Substitutions in a minibinder against an ArsR family regulator

The target is an ArsR family transcriptional regulator from Nitrososphaera.

Target sequence: MARKKELEKALESGPLERLFAGNATAKILDFLSTFREFDYSESDIARYSGVSIRHAQRELPKLERLKLIKMTRISGKSKMYRMDAESQTGMTASKFGLALASIEVDSVLAKEKQKEKPLTA

Starting binder sequence: QLEFSEGLRAFIFLAAYMGKFLKGGMDKEKVKRELKKSYEEALEEYEDEEEREKVKEIIEEAIKEAFQ

Here is the predicted structure of the unmutated complex.
Amino acid sequence: MARKKELEKALESGPLERLFAGNATAKILDFLSTFREFDYSESDIARYSGVSIRHAQRELPKLERLKLIKMTRISGKSKMYRMDAESQTGMTASKFGLALASIEVDSVLAKEKQKEKPLTA
Amino acid sequence: QLEFSEGLRAFIFLAAYMGKFLKGGMDKEKVKRELKKSYEEALEEYEDEEEREKVKEIIEEAIKEAFQ
């Protein structure tokens, strides 16, 4: 209970979002690098990332040109995107986000261990 | 004591992060798929059967807490 509450609070925003002060691009990358198994429409990316559709429409082509994400298909009139796990930029960005998240996970877990064990010094 | 792999940390992050998306209407089956993939990746990093059992216990506890 206490551990879950602390983890949820520490991780309620994504790691890139936290590093880059709520930047829309960071929020998009947090979402797509976390939800890697499916592709998503522009409107779904905007909704789940917490950015406006206008921001998503501006940022997604830029991220595609940088090979951070890729367009996978057109479904009706919607472009579908996912993280580019095969490019150097996509792999690097994904690993960077996970490294940041791992530091926060470790920090929360270390705090819980100190509460459970007396200090030895 | 169990050394935490990159995969186990990734799973713990994902399980903690999921609540916000479930509350926001994310398809539960997509969430389950991401958790299953992360779970399999975490277990692949451990060869010792006793360590694998400890990892499974950690994962099961995190899932239980995430879906309370």
């Amino acid at each position: 209970m206490a551990r879950k509450k602390e983890l949820e609070k520490a991780l309620e925003s994504g790691p890139l979002e936290r590093l880059f002060a709520g930047n829309a691009t960071a929020k998009i990358l947090d979402f797509l690098s976390t939800f890697r198994e499916f592709d998503y429409s522009e409107s779904d990316i905007a909704r789940y990332s917490g950015v406006s559709i206008r921001h998503a429409q501006r940022e997604l082509p830029k991220l595609e040109r940088l090979k951070l994400i890729k367009m996978t298909r057109i479904s009706g009139k919607s472009k579908m995107y996912r993280m580019d796990a095969e490019s150097q930029t996509g792999m690097t960005a994904s690993k960077f986000g996970l490294a940041l998240a791992s530091i926060e996970v470790d920090s929360v877990l270390a705090k819980e261990k100190q509460k459970e064990k007396p200090l030895t010094a | 004591q169990l050394e935490f792999s990159e995969g186990l940390r990734a799973f713990i992050f994902l399980a903690a992060y999921m609540g916000k998306f479930l509350k926001g209407g994310m398809d539960k089956e997509k969430v389950k798929r991401e958790l299953k993939k992360s779970y399999e990746e975490a277990l692949e990093e451990y060869e010792d059967e006793e360590e694998r059992e400890k990892v499974k216990e950690i994962i099961e506890e995190a899932i239980k807490e995430a879906f309370q």

All structures and effects on binding described here are computed, not measured.

Trial 1 introduces Phe4His/Met26Leu into the binder, and predicted affinity decreases sharply. In a binder loop, Met26 lies against the target's aromatic Phe31, Phe35, Tyr40 and Tyr48, but the shorter, branched leucine misses Phe31. The more polar His4 only grazes target Leu109, where Phe4 rested. Either loss could be responsible.

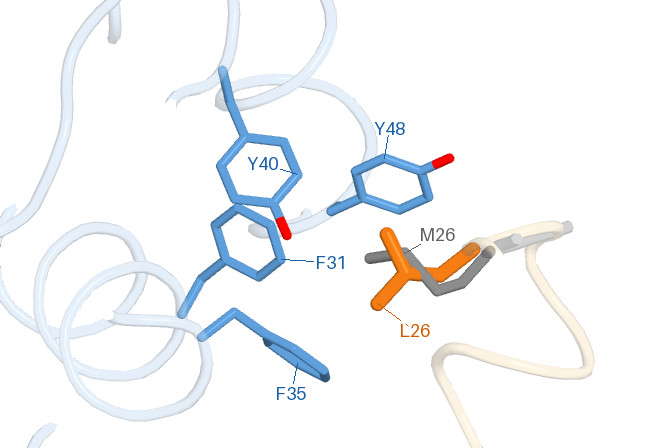
Met26Leu beside target Phe31, Phe35, Tyr40 and Tyr48, with the old side chain gray, the new one orange and the target's residues blue. These views use one predicted model apiece and draw its polar contacts as dashes; the description keeps to bonds found in a majority of the models.

Trial 2, Phe13Asn/Arg33Phe, is predicted to impair binding. Phe13, on the binder's first helix, touches target Leu11, Pro15 and Ala101, of which the small, polar asparagine keeps only Ala101. Phe33 preserves the arginine's contacts with target Glu37 and Phe38, so position 13 is the likelier cause.

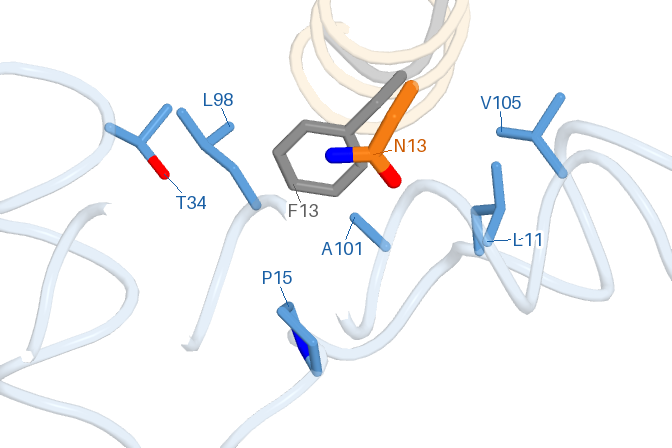
Phe13Asn with target Leu11, Pro15 and Ala101.

In trial 3, Met26Val/Lys30Phe is predicted to be severely damaging, and the binder cannot be placed reliably. Valine shortens the side chain facing the target's aromatic cluster, while phenylalanine replaces a flexible second-helix lysine lying against target Phe38 and Tyr40. Their effects cannot be separated here.

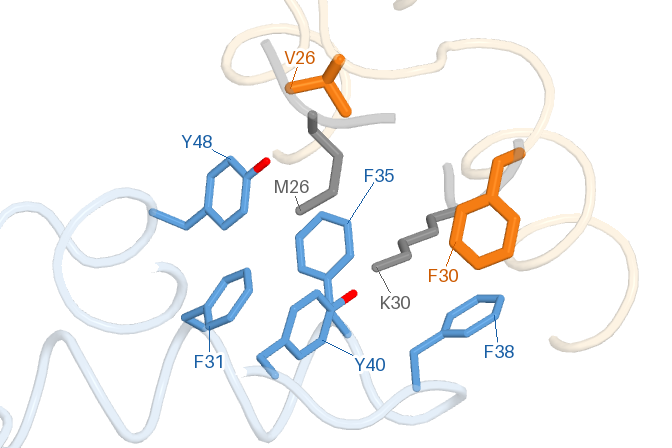
Met26Val/Lys30Phe laid onto the earlier design's pose, with target Phe31, Phe35, Phe38, Tyr40 and Tyr48.

With Phe13Tyr/Glu34Tyr in trial 4, predicted affinity decreases steeply and the binding mode is again uncertain. Tyr13 adds a hydroxyl to a ring with nonpolar neighbors. On the second helix, Tyr34 removes a carboxylate that hydrogen-bonds to the backbone of target Arg36 and Glu37. Either could disturb the fit.

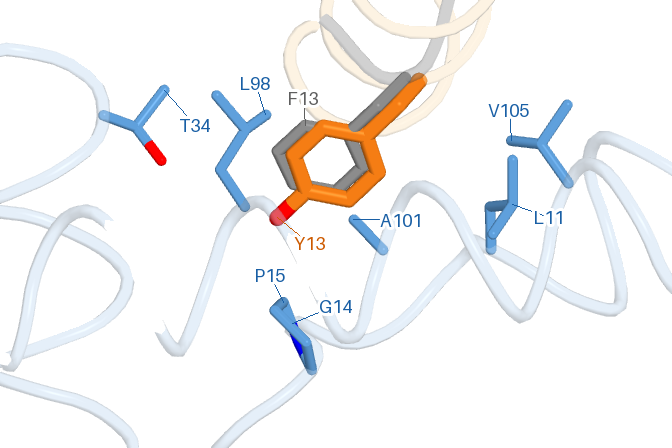
Phe13Tyr with target Leu11, Pro15 and Ala101.

Trial 5 combines Arg9Ile/Met26Leu and is predicted to impair binding greatly. On the first helix, Ile9 touches target Ser102 and Val105 but cannot form the arginine's salt bridge with Asp106. Leu26 again misses target Phe31, so both charge pairing and aromatic contact suffer.

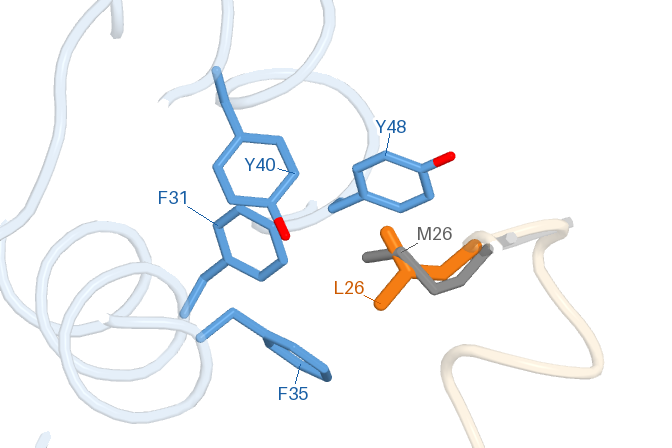
Met26Leu with target Phe31, Phe35, Tyr40 and Tyr48.

Ala16Val, in trial 6, is predicted to improve binding. This first-helix alanine touches only target Leu7, whereas valine also reaches Glu8 and Leu11, apparently filling spare room along the target helix. Nearby, binder Phe13 and Leu14 gain contact with target Thr34. The variant becomes the current lead, and Val16 is carried forward.

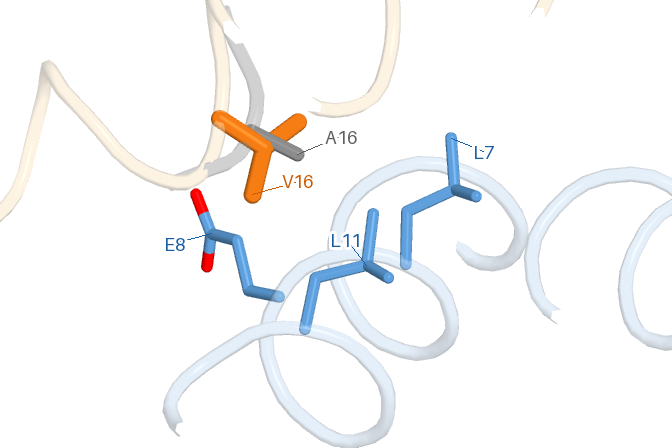
Ala16Val with target Leu7, Glu8 and Leu11.

Trial 7 makes Lys20Ser, and predicted affinity decreases markedly. Lys20 extends from the first helix to hydrogen-bond with the backbone of target Glu12, which serine scarcely reaches. Binder Phe13 and Leu14 also lose target Thr34, suggesting that the long lysine helps seat the helix.

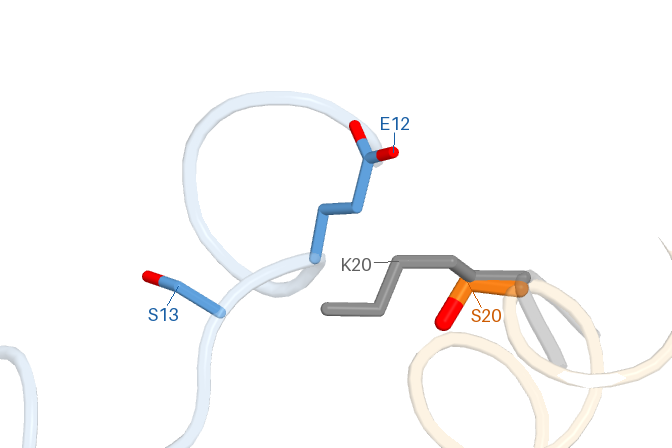
Lys20Ser with target Glu12 and Ser13.

Tested alone in trial 8, Lys30Phe is predicted to be highly damaging and leaves no dependable model of the complex. A ring might seem a natural partner for target Phe38 and Tyr40, but the site appears to prefer lysine's slender, flexible chain. This substitution may be enough to explain trial 3.

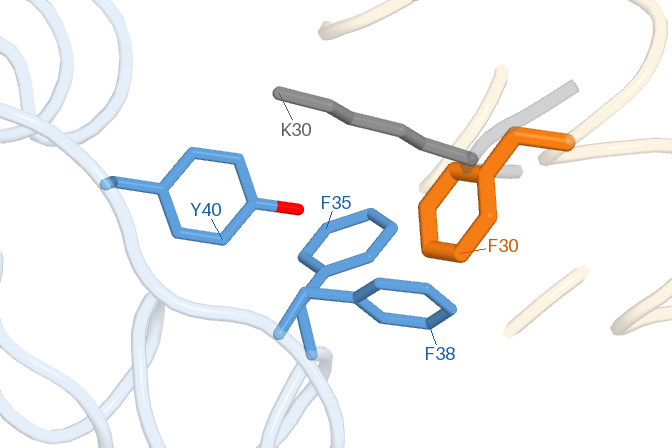
Lys30Phe with target Phe35, Phe38 and Tyr40.

In trial 9, Glu6Ile/Glu34Lys is predicted to impair binding severely. Position 6 only skims the target near Ser102, before and after. Lys34 turns a like-charge encounter with target Glu37 into a salt bridge and hydrogen-bonds to the Thr34 backbone. However, it gives up Phe35 and the backbone bonds to Arg36 and Glu37, which may matter more than matching charges.

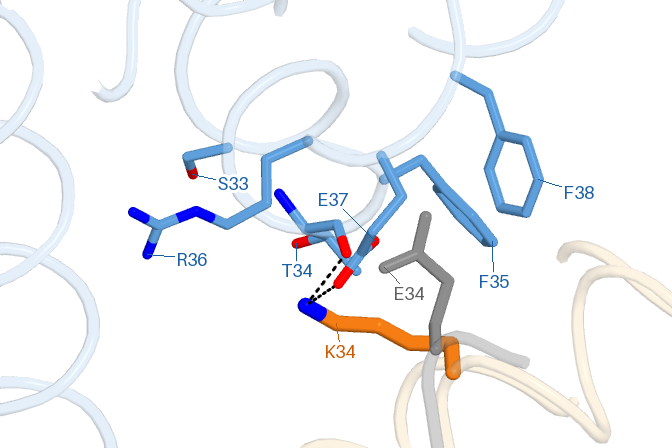
Glu34Lys with target Thr34, Phe35, Arg36 and Glu37.

Trial 10, Phe21Ala/Glu34Ser, brings a large decrease in predicted affinity, with no trustworthy placement of the binder. Alanine removes the first-helix ring that meets target Phe31, Phe35 and Tyr48, and serine is probably too short to bond to the target loop as Glu34 does.

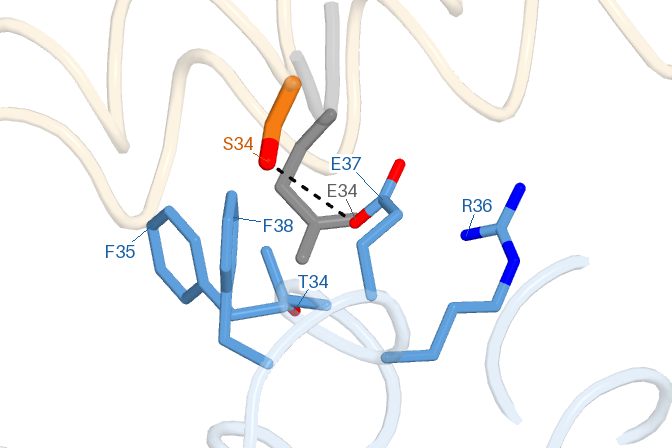
Glu34Ser with target Phe35, Arg36 and Glu37.

Phe21Val/Glu34Trp, in trial 11, is predicted to be very damaging, and its pose is also unresolved. Valine offers the target's aromatic cluster less surface than phenylalanine, while tryptophan brings bulk but cannot accept hydrogen bonds from the backbone. Neither can be blamed alone.

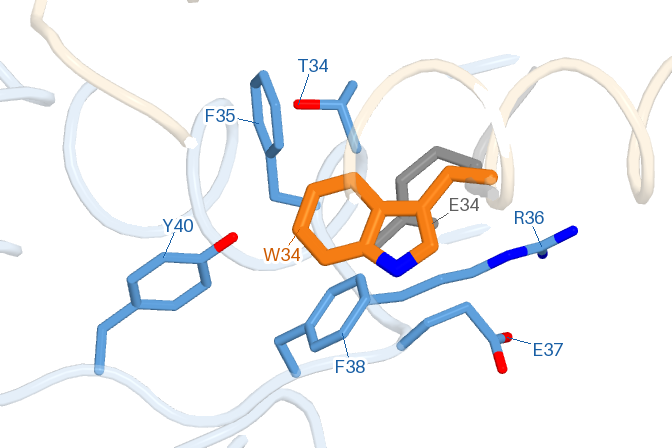
Glu34Trp laid onto the earlier design's pose, with target Phe35, Arg36, Glu37 and Phe38.

In trial 12, Arg33Lys is predicted to be tolerated, with essentially no change in affinity. Both long, positive side chains lie against target Phe38 from the second helix, so arginine's guanidinium group seems dispensable. The current lead keeps Arg33.

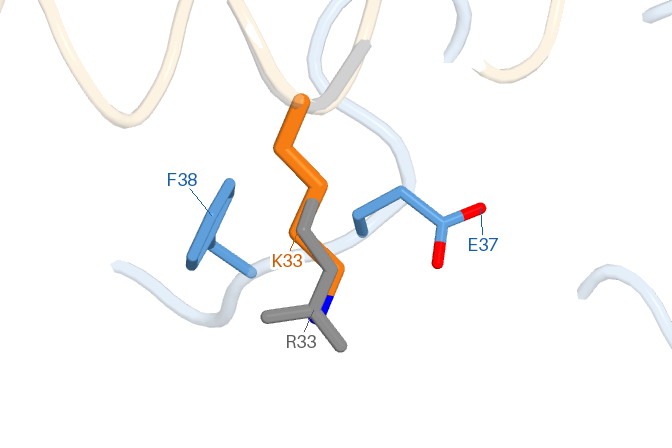
Arg33Lys with target Glu37 and Phe38.

For Ile12Trp/Glu34Ser in trial 13, predicted affinity decreases greatly. On the first helix, Ile12 touches target Leu7 and Val105, but the bulkier tryptophan keeps only Val105. Ser34 retains target Phe35 while losing the backbone bonds to Arg36 and Glu37. Both changes plausibly contribute.

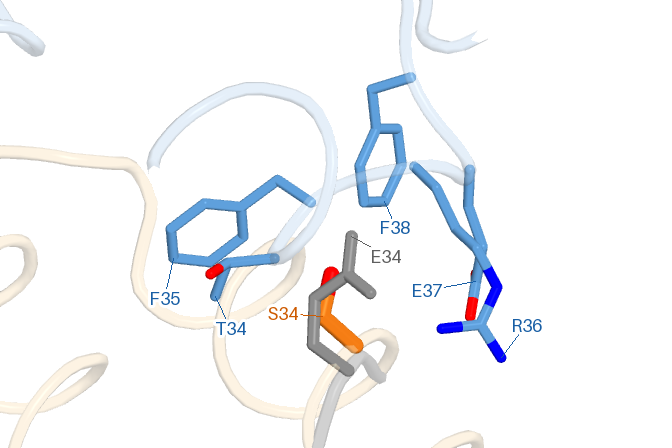
Glu34Ser with target Phe35, Arg36 and Glu37.

Trial 14 introduces Gly24Gln, which leaves predicted affinity about the same. At the end of the first helix, glycine hardly meets target Arg47. Gln24 hydrogen-bonds to that residue through its own backbone and leans against Tyr48. These added contacts bring no evident benefit, and Gly24 stays.

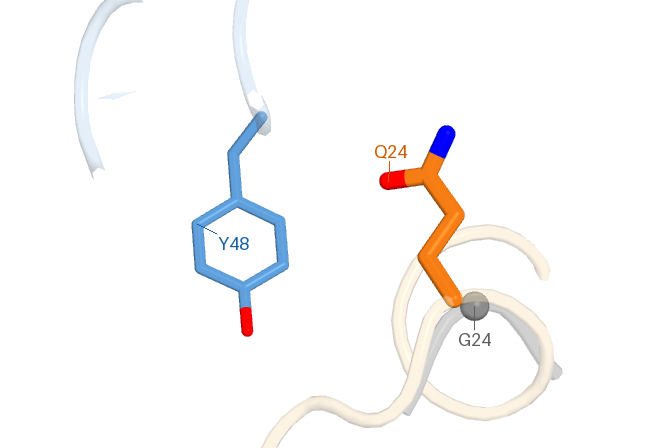
Gln24 replacing Gly24 beside target Tyr48.

With Arg9Lys/Lys37Val in trial 15, predicted affinity increases. Lys9 keeps contact with target Ser102, Val105 and Asp106 and restores the Asp106 salt bridge, which Arg9 no longer makes in the current lead. On the second helix, Val37 still touches target Glu37 but gives up the lysine's salt bridge to it. Binder Glu6 also gains a hydrogen bond to target Ser102. Neither substitution can be credited alone, and both join Val16 in the current lead.

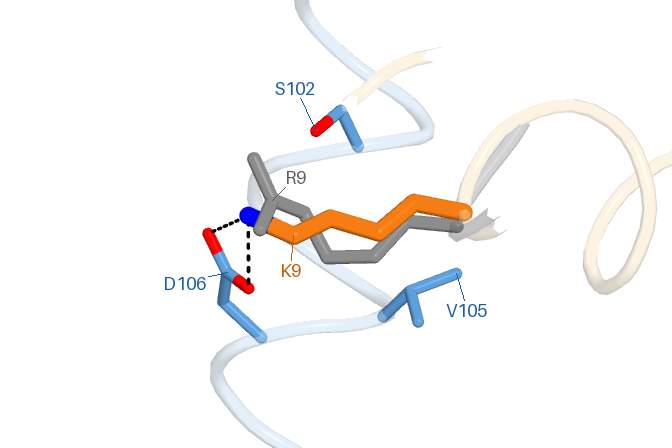
Arg9Lys with target Ser102, Val105 and Asp106.

Trial 16, Phe13Gln/Met26Leu, is predicted to impair binding substantially. Gln13 hydrogen-bonds to target Arg18 and the Leu11 backbone but loses Pro15, Thr34 and Leu98, all touched by Phe13 in the current lead. Leu26 misses target Phe31 and Tyr40. The new polar bonds apparently cannot repay the lost packing.

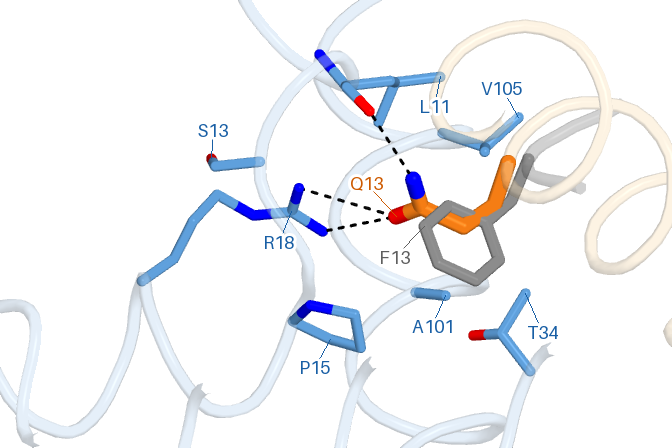
Phe13Gln with target Leu11, Pro15, Arg18 and Thr34.

In trial 17, Phe21Ile is predicted to be damaging. Isoleucine keeps target Phe35 and Tyr48 but loses Phe31. Binder Tyr17 picks up Phe31 and Phe35, while Phe13 and Val16 each lose some target contact. With alanine and valine also faring poorly in their pairs, this suggests that position 21 needs the size or flat face of a ring.

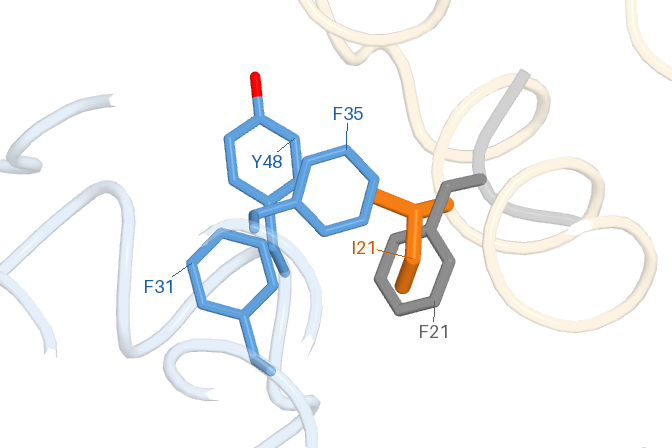
Phe21Ile with target Phe31, Phe35 and Tyr48.

Trial 18 pairs Phe13Gln/Gly24Lys, and predicted affinity decreases sharply. Lys24 adds hydrogen bonds with target Arg47 and the Tyr48 backbone, while Gln13 again trades Pro15, Thr34 and Leu98 for polar contacts. The recurring pattern points toward the loss of Phe13, though Lys24 is not tested alone.

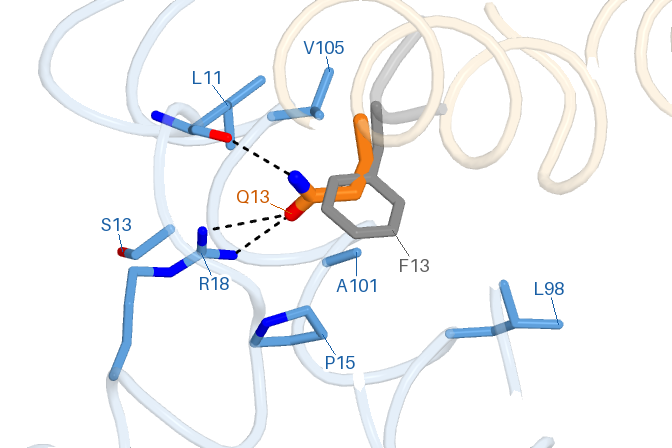
Phe13Gln with target Leu11, Pro15, Arg18 and Leu98.

Ala10Leu, in trial 19, is predicted to be tolerated, without a clear gain. From the first helix, leucine rests against target Leu98, which alanine only brushes. Binder Phe13 loses that same contact, so one side chain may simply be displacing another. Ala10 is retained.

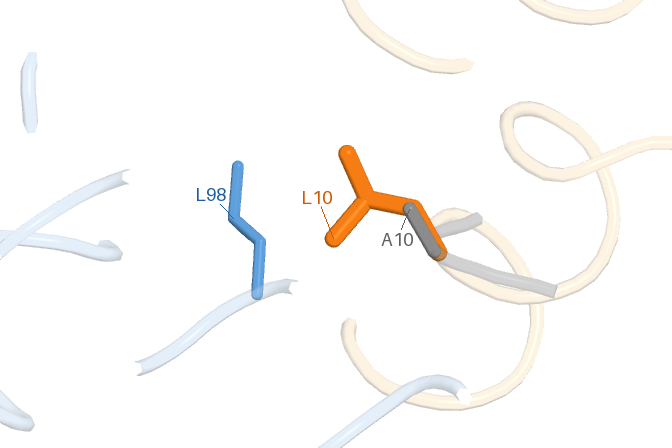
Ala10Leu with target Leu98.

The best design overall carries Arg9Lys/Ala16Val/Lys37Val. It is predicted to bind far better than the starting binder, and its interface is modelled with confidence.

Final binder sequence: QLEFSEGLKAFIFLAVYMGKFLKGGMDKEKVKRELKVSYEEALEEYEDEEEREKVKEIIEEAIKEAFQ

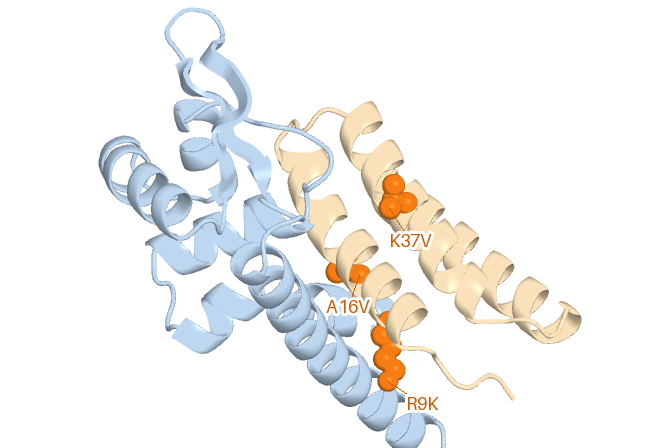
The final complex, with the target pale blue, the binder pale orange and the side chains that differ from the start as orange spheres.

The predictions favor a binder that covers two largely nonpolar patches on this target. One takes binder Phe13 against target Leu11, Pro15, Leu98 and Ala101, flanked by the compact, branched Ile12 and Val16. The other, formed by target Phe31, Phe35, Tyr40 and Tyr48, takes an aromatic ring at binder position 21 and a long, flexible methionine at 26.

Around these patches, the predictions favor binder Lys20 reaching target Glu12, Lys30 along target Phe38 and Tyr40, and Glu34 bonding to the backbone of target Arg36 and Glu37 despite the nearby like charge. Lysine at 9, facing target Asp106, is favored together with valine at 37. Binder positions 10, 24 and 33 accept some variation without predicted gain.

The changes to avoid are a short side chain at binder position 20, a ring at 30 and an aliphatic residue at 21. On the less direct evidence of paired substitutions, polar groups at 13, branched residues at 26 and replacements of Glu34 are also disfavored, even when they create new hydrogen bonds or salt bridges.